# A nanobody against a Burkholderia DUF3717 protein

Covering a greasy protein surface pays because it releases water, but covering a charge costs energy unless the charge finds a partner. This site on a DUF3717 domain-containing protein from Burkholderia poses both problems at once, mixing nonpolar and charged side chains across helices and an adjoining loop.

Target sequence: MESRIWTIGDIEQAINIWRARHASTEDGVLCKQARILAVPYTHMFLAGHESIDAAALSAEELDALKNALEPPSENRSE

Starting nanobody (VHH): EVKLVESGGGLVQPGGSLRLSCAASGSIFILFLMGWYRQTPGKQRDLVADILLLGSANYGDSVKGRFTISRDNTKNTVYLQMNSLKPEDTAVYYCYGVDELGRDYWGQGTQVTVSS

Every structure and binding effect described here is computed, not measured. Positions are numbered sequentially along each chain, rather than by an antibody scheme. Changes are always in the binder, and each round builds on the running best.

## CDR1 and CDR3 around the target's L30 and R35

Round 1 changes F to G at position 32 and D to N at position 104, which together are predicted to hurt binding. The F32 ring in CDR1 rests against the target's L30, A38 and Y41, whereas glycine only grazes Y41 and T42. In CDR3, neutral N104 cannot keep the salt bridge to the target's R35. Either loss could matter, and new packing elsewhere apparently fails to compensate.

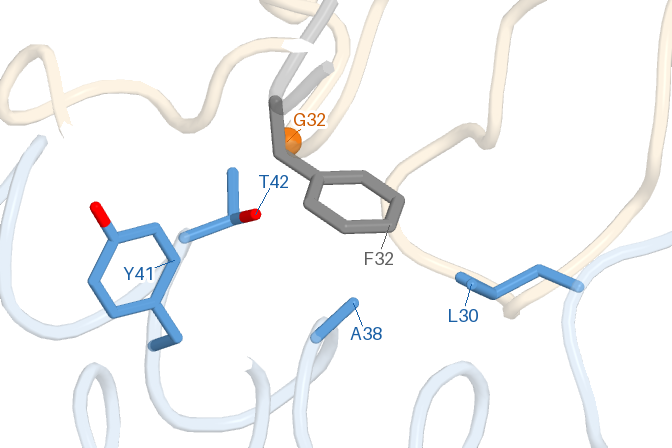
F to G at position 32 near target L30, A38, Y41 and T42, with the old side chain gray, the new one orange and target residues blue. Here and below, any dashes link polar atoms that lie close in one sampled model; the text follows the consensus of the predictions, so the two can differ.

Round 2 changes L to E at position 33 and D to Y at position 104. The modelled association is disfavored relative to the running best. E33 trades packing on the target's L30 for a salt bridge with R19, while Y104 gives up the bridge to R35 and lies along target residues G28 to L30. New contacts, then, need not be worth the ones they replace.

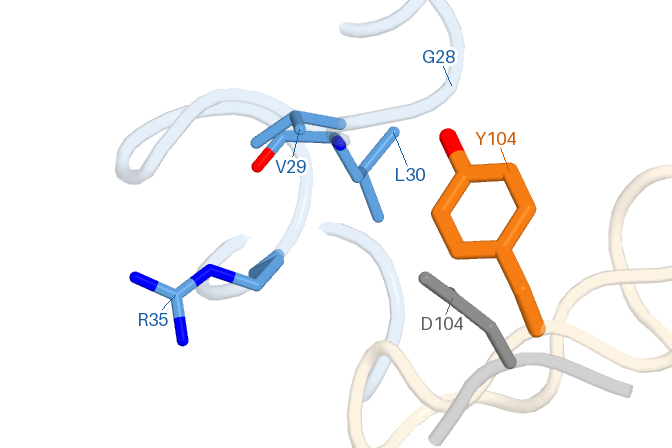
D to Y at position 104, with target G28, V29, L30 and R35.

## CDR2 between the target's R19 and F45

Round 3 changes D to G at position 50 and L to Y at position 53. On this prediction, binding would be weaker. Glycine removes the salt bridge to the target's R19. Y53 keeps leucine's backbone hydrogen bond to Y41 and its packing on the target's Y41 and F45, but loses T42. The lost charge pair is a plausible cause, though the two changes cannot be separated.

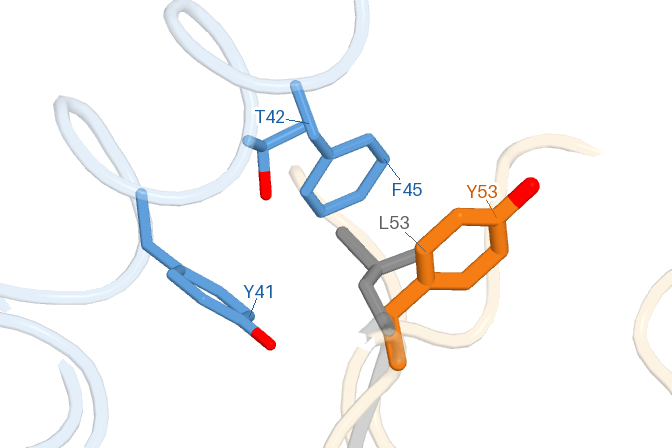
L to Y at position 53, with target Y41, T42 and F45.

Round 4 changes L to P at position 54 and Y to F at position 96, and the pair is expected to hurt binding. L54 touches the target's I8, E12, Y41 and F45, with backbone hydrogen bonds to E12 and Y41. Proline, which has no amide hydrogen to donate, keeps only packing on Y41, and the binder's S56 also loses its hydrogen bond to N16. These losses probably outweigh the contact that F96, in CDR3, gains with the target's V29.

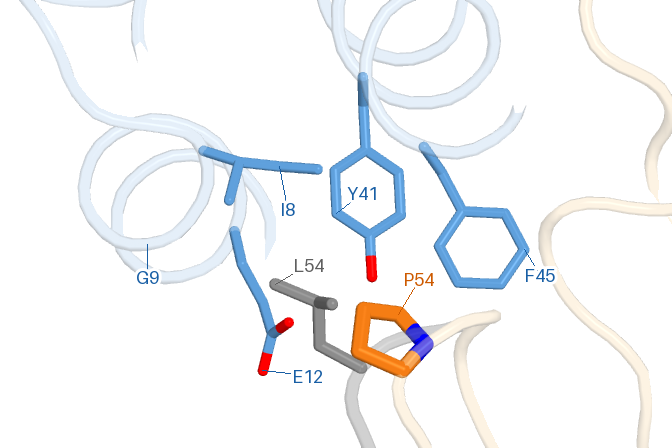
L to P at position 54, with target I8, G9, E12, Y41 and F45.

Round 5 changes L to R at position 54 and N to R at position 58. For this binder, the computed association is favored over the running best, so both changes are carried forward. R54 still packs on the target's I8, Y41 and F45 and keeps the backbone bond to Y41, but now meets E12 through a salt bridge. Arginine suits such a mixed patch, having a hydrocarbon stem and a charged tip.

Where N58 scarcely reaches the target's R19, R58 packs against it and hydrogen-bonds to its backbone, at the price of bringing like charges together. Neither arginine is tested alone.

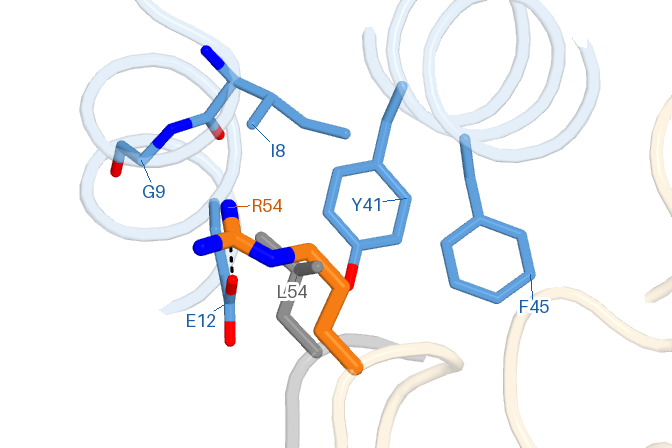
L to R at position 54, with target I8, G9, E12, Y41 and F45.

## The hydrophobic contacts of CDR1 and CDR2

Round 6 changes F to W at position 32. On this prediction, binding would be about the same, and F32 stays. In the current model, phenylalanine contacts the target's I15, A38 and Y41, while tryptophan contacts I15, L30 and A38. The larger ring seems to exchange one nonpolar neighbor for another.

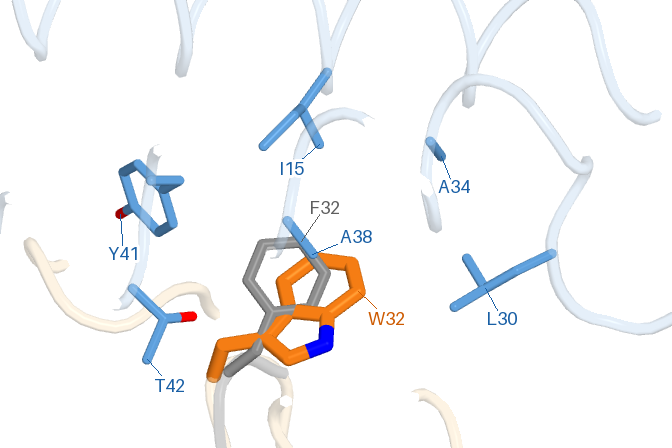
F to W at position 32, with target I15, L30, A34, A38, Y41 and T42.

Round 7 changes F to Q at position 32, which is predicted to hurt binding. Glutamine still reaches the target's A38 and Y41 but loses I15, and the binder's G102 and D104 both lose their bonds to R35. Because this change stands alone, it is good evidence that this nonpolar patch prefers an aromatic ring to a polar amide.

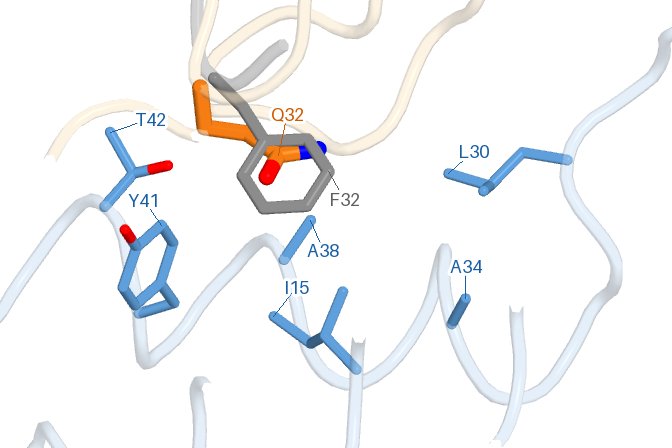
F to Q at position 32, with target I15, L30, A34, A38, Y41 and T42.

Round 8 changes L to V at position 52 and L to F at position 53. The modelled association is strongly disfavored relative to the running best. Shorter V52 keeps the target's E12 and Y41 but no longer reaches I15 or R19. F53 touches the same Y41, T42 and F45 as leucine. A poorer fit is possible, but the contacts alone do not explain so large a drop.

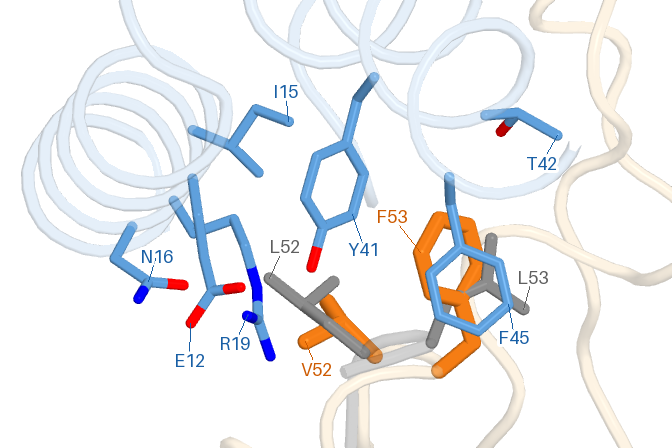
L to V at position 52 and L to F at position 53, with target E12, I15, N16, R19, Y41, T42 and F45.

Round 9 changes F to Y at position 29. Predicted binding is essentially no different, so F29 remains. Either CDR1 ring leans on the target's L46, and the added hydroxyl finds no evident partner.

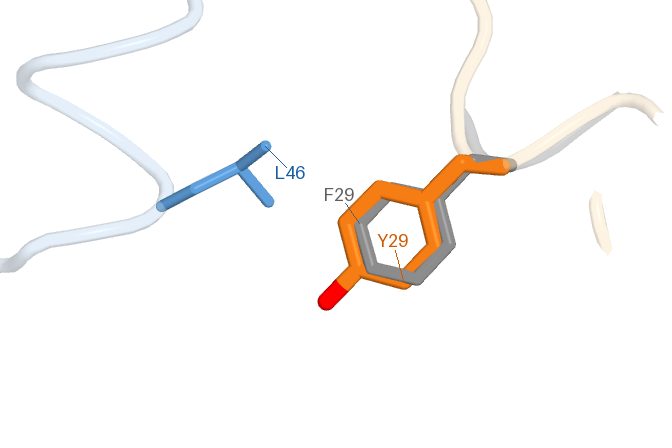
F to Y at position 29, with target L46.

## CDR3 and its CDR1 neighbor

Round 10 changes V to A at position 98. This is predicted to help binding, and A98 joins the running best. Valine packs on the target's L30, which alanine hardly touches. Meanwhile, the binder's F32 shifts from I15 to L30, its E100 gains contact with A38, and its L53 regains a backbone bond to Y41 lost in round 5. The smaller side chain may give its neighbors room to settle.

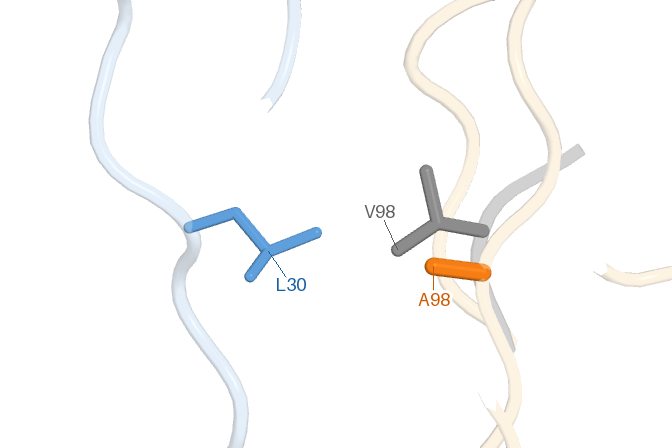
V to A at position 98, with target L30.

Round 11 changes F to W at position 32 and G to W at position 102. The computed association is favored over the running best, and both are kept. W32 adds the target's I15 while retaining L30, A38 and Y41. G102 offers only a backbone hydrogen bond to R35, which W102 replaces with packing on the target's K32, R35 and I36. A broad indole ring can lie against the long stems of lysine and arginine.

It is tempting to credit W102, since W32 was neutral in round 6. But that test preceded A98, so either tryptophan may contribute.

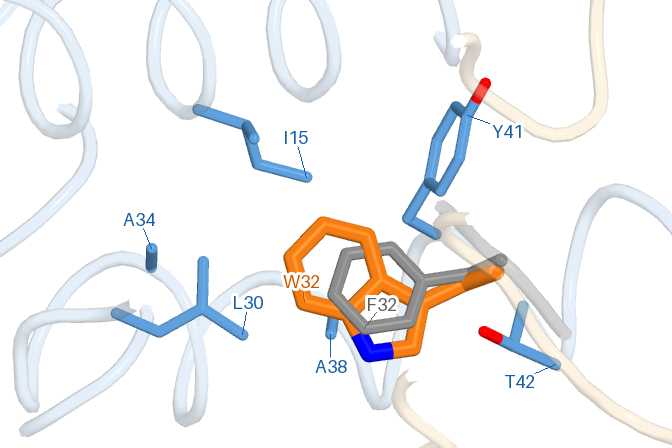
F to W at position 32, with target I15, L30, A34, A38, Y41 and T42.

## Charges and nearby packing across the loops

Round 12 changes D to K at position 50 and L to S at position 53. On this prediction, binding would be much weaker. The variant has no reliable modelled placement, so its contacts cannot be read. Chemically, lysine would put a positive charge where D50 pairs with the target's R19, and serine would offer little to cover Y41, T42 and F45.

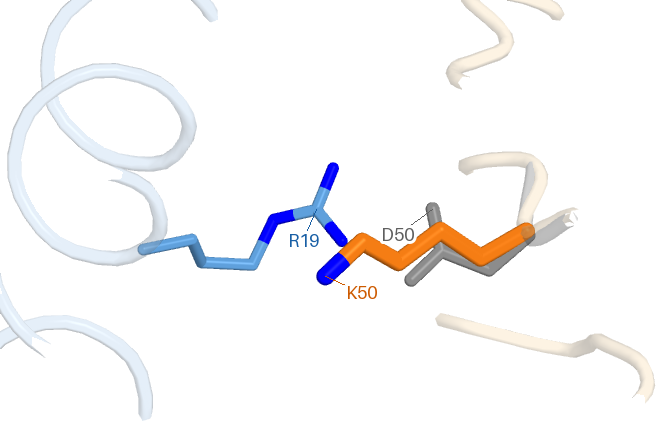
D to K at position 50 near target R19, with the variant laid onto the earlier design's pose.

Round 13 changes L to P at position 53 and Y to D at position 96, a combination expected to hurt binding. Proline keeps packing on the target's Y41 and F45 but loses T42 and the backbone bond to Y41. Y96 by now rests on the target's V29, whereas D96 makes no lasting contact. The binder's framework residues Y37 and W106 also leave V29, suggesting that this side of the interface loosens.

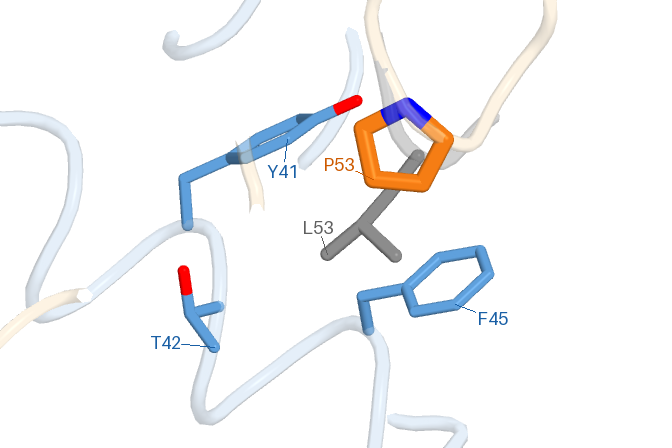
L to P at position 53, with target Y41, T42 and F45.

Round 14 changes Y to N at position 96 and D to E at position 104. The predicted association is disfavored relative to the running best. N96 loses the target's V29, and E104 merely brushes that residue instead of pairing with R35. Keeping the charge does not guarantee keeping a salt bridge, since reach and geometry also count.

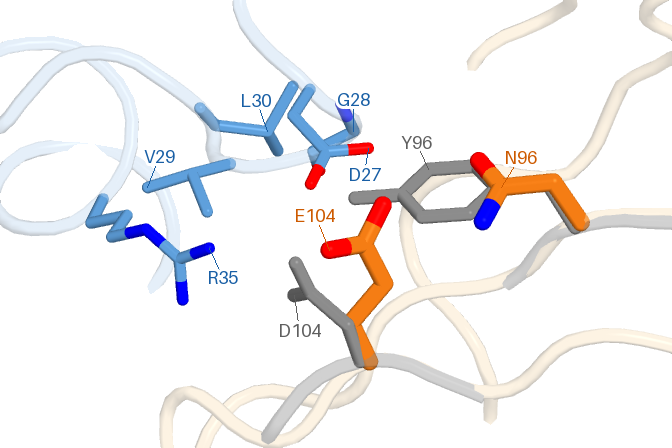
D to E at position 104 and Y to N at position 96, with target D27, G28, V29, L30 and R35.

Round 15 changes L to E at position 33 and A to D at position 98. On this prediction, binding would be far weaker. E33 forms a salt bridge with the target's R19, and D98 forms one with R35. However, the binder's position 33 and W32 both lose their packing on the target's L30. Both arginines already have acidic partners, so the new bridges may not repay the cost of placing charges beside a nonpolar patch.

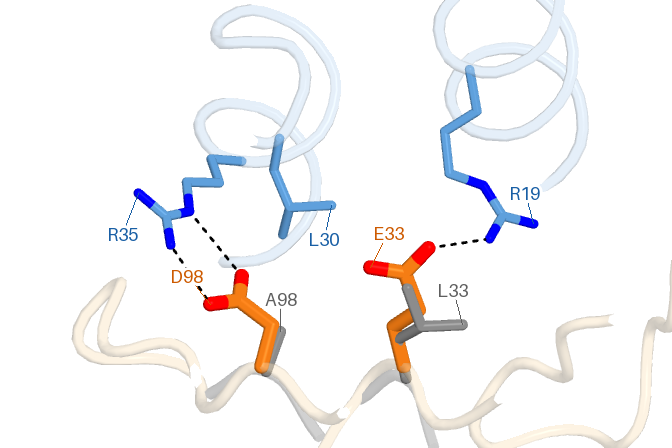
L to E at position 33 and A to D at position 98, with target R19, L30 and R35.

Round 16 changes R to T at position 103. The change is predicted to be neutral for binding, and R103 stays. Both side chains have only marginal contact with the target's R35, so little seems to be at stake.

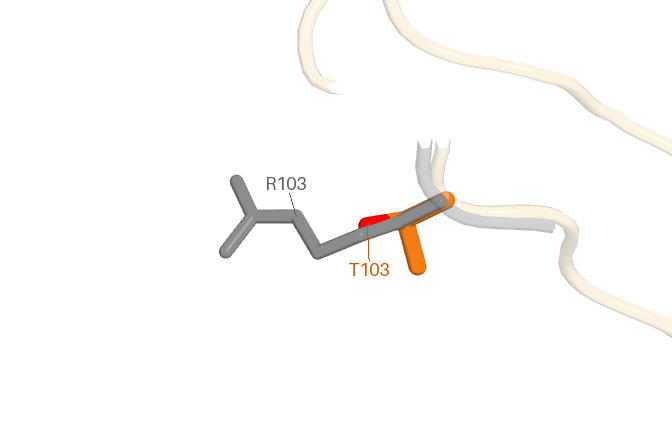
R to T at position 103, with no target residue close enough to be drawn.

## What this target wants

The overall best is the round 11 design, which carries W32, R54, R58, A98 and W102. It is predicted to bind far better than the starting nanobody, with a confidently modelled interface.

Final sequence: EVKLVESGGGLVQPGGSLRLSCAASGSIFILWLMGWYRQTPGKQRDLVADILLRGSARYGDSVKGRFTISRDNTKNTVYLQMNSLKPEDTAVYYCYGADELWRDYWGQGTQVTVSS

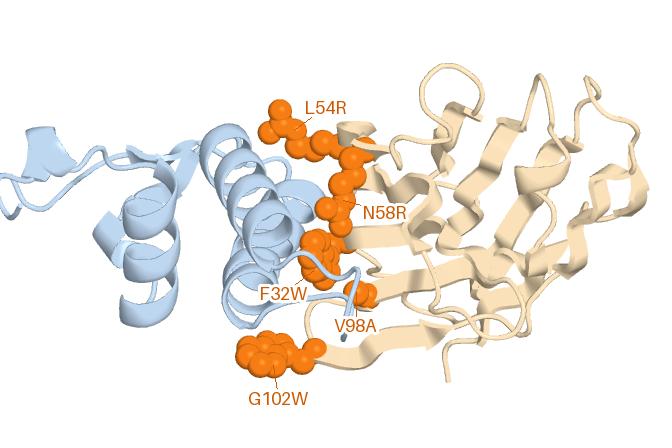
The whole final complex, with the target pale blue, the binder pale orange and side chains that differ from the start as orange spheres.

The predictions favor an aromatic ring at binder position 32, against the target's I15, L30, A38 and Y41, and a small alanine at position 98. They favor keeping leucines at positions 33, 52 and 53, and tyrosine at 96 beside the target's V29. The best design also lays W102 over the target's K32, R35 and I36.

For charge pairing, the predictions favor the binder's D50 opposite R19, D104 opposite R35, and R54, introduced with R58, opposite E12. Binder positions 29 and 103 tolerate the one substitution tried at each.

The predictions argue against glycine or glutamine at position 32, proline at 53 or 54, extra acids at 33 and 98, and replacing either salt-bridging aspartate. Most of these warnings come from paired changes, so they are firmer about the combinations than about any single residue.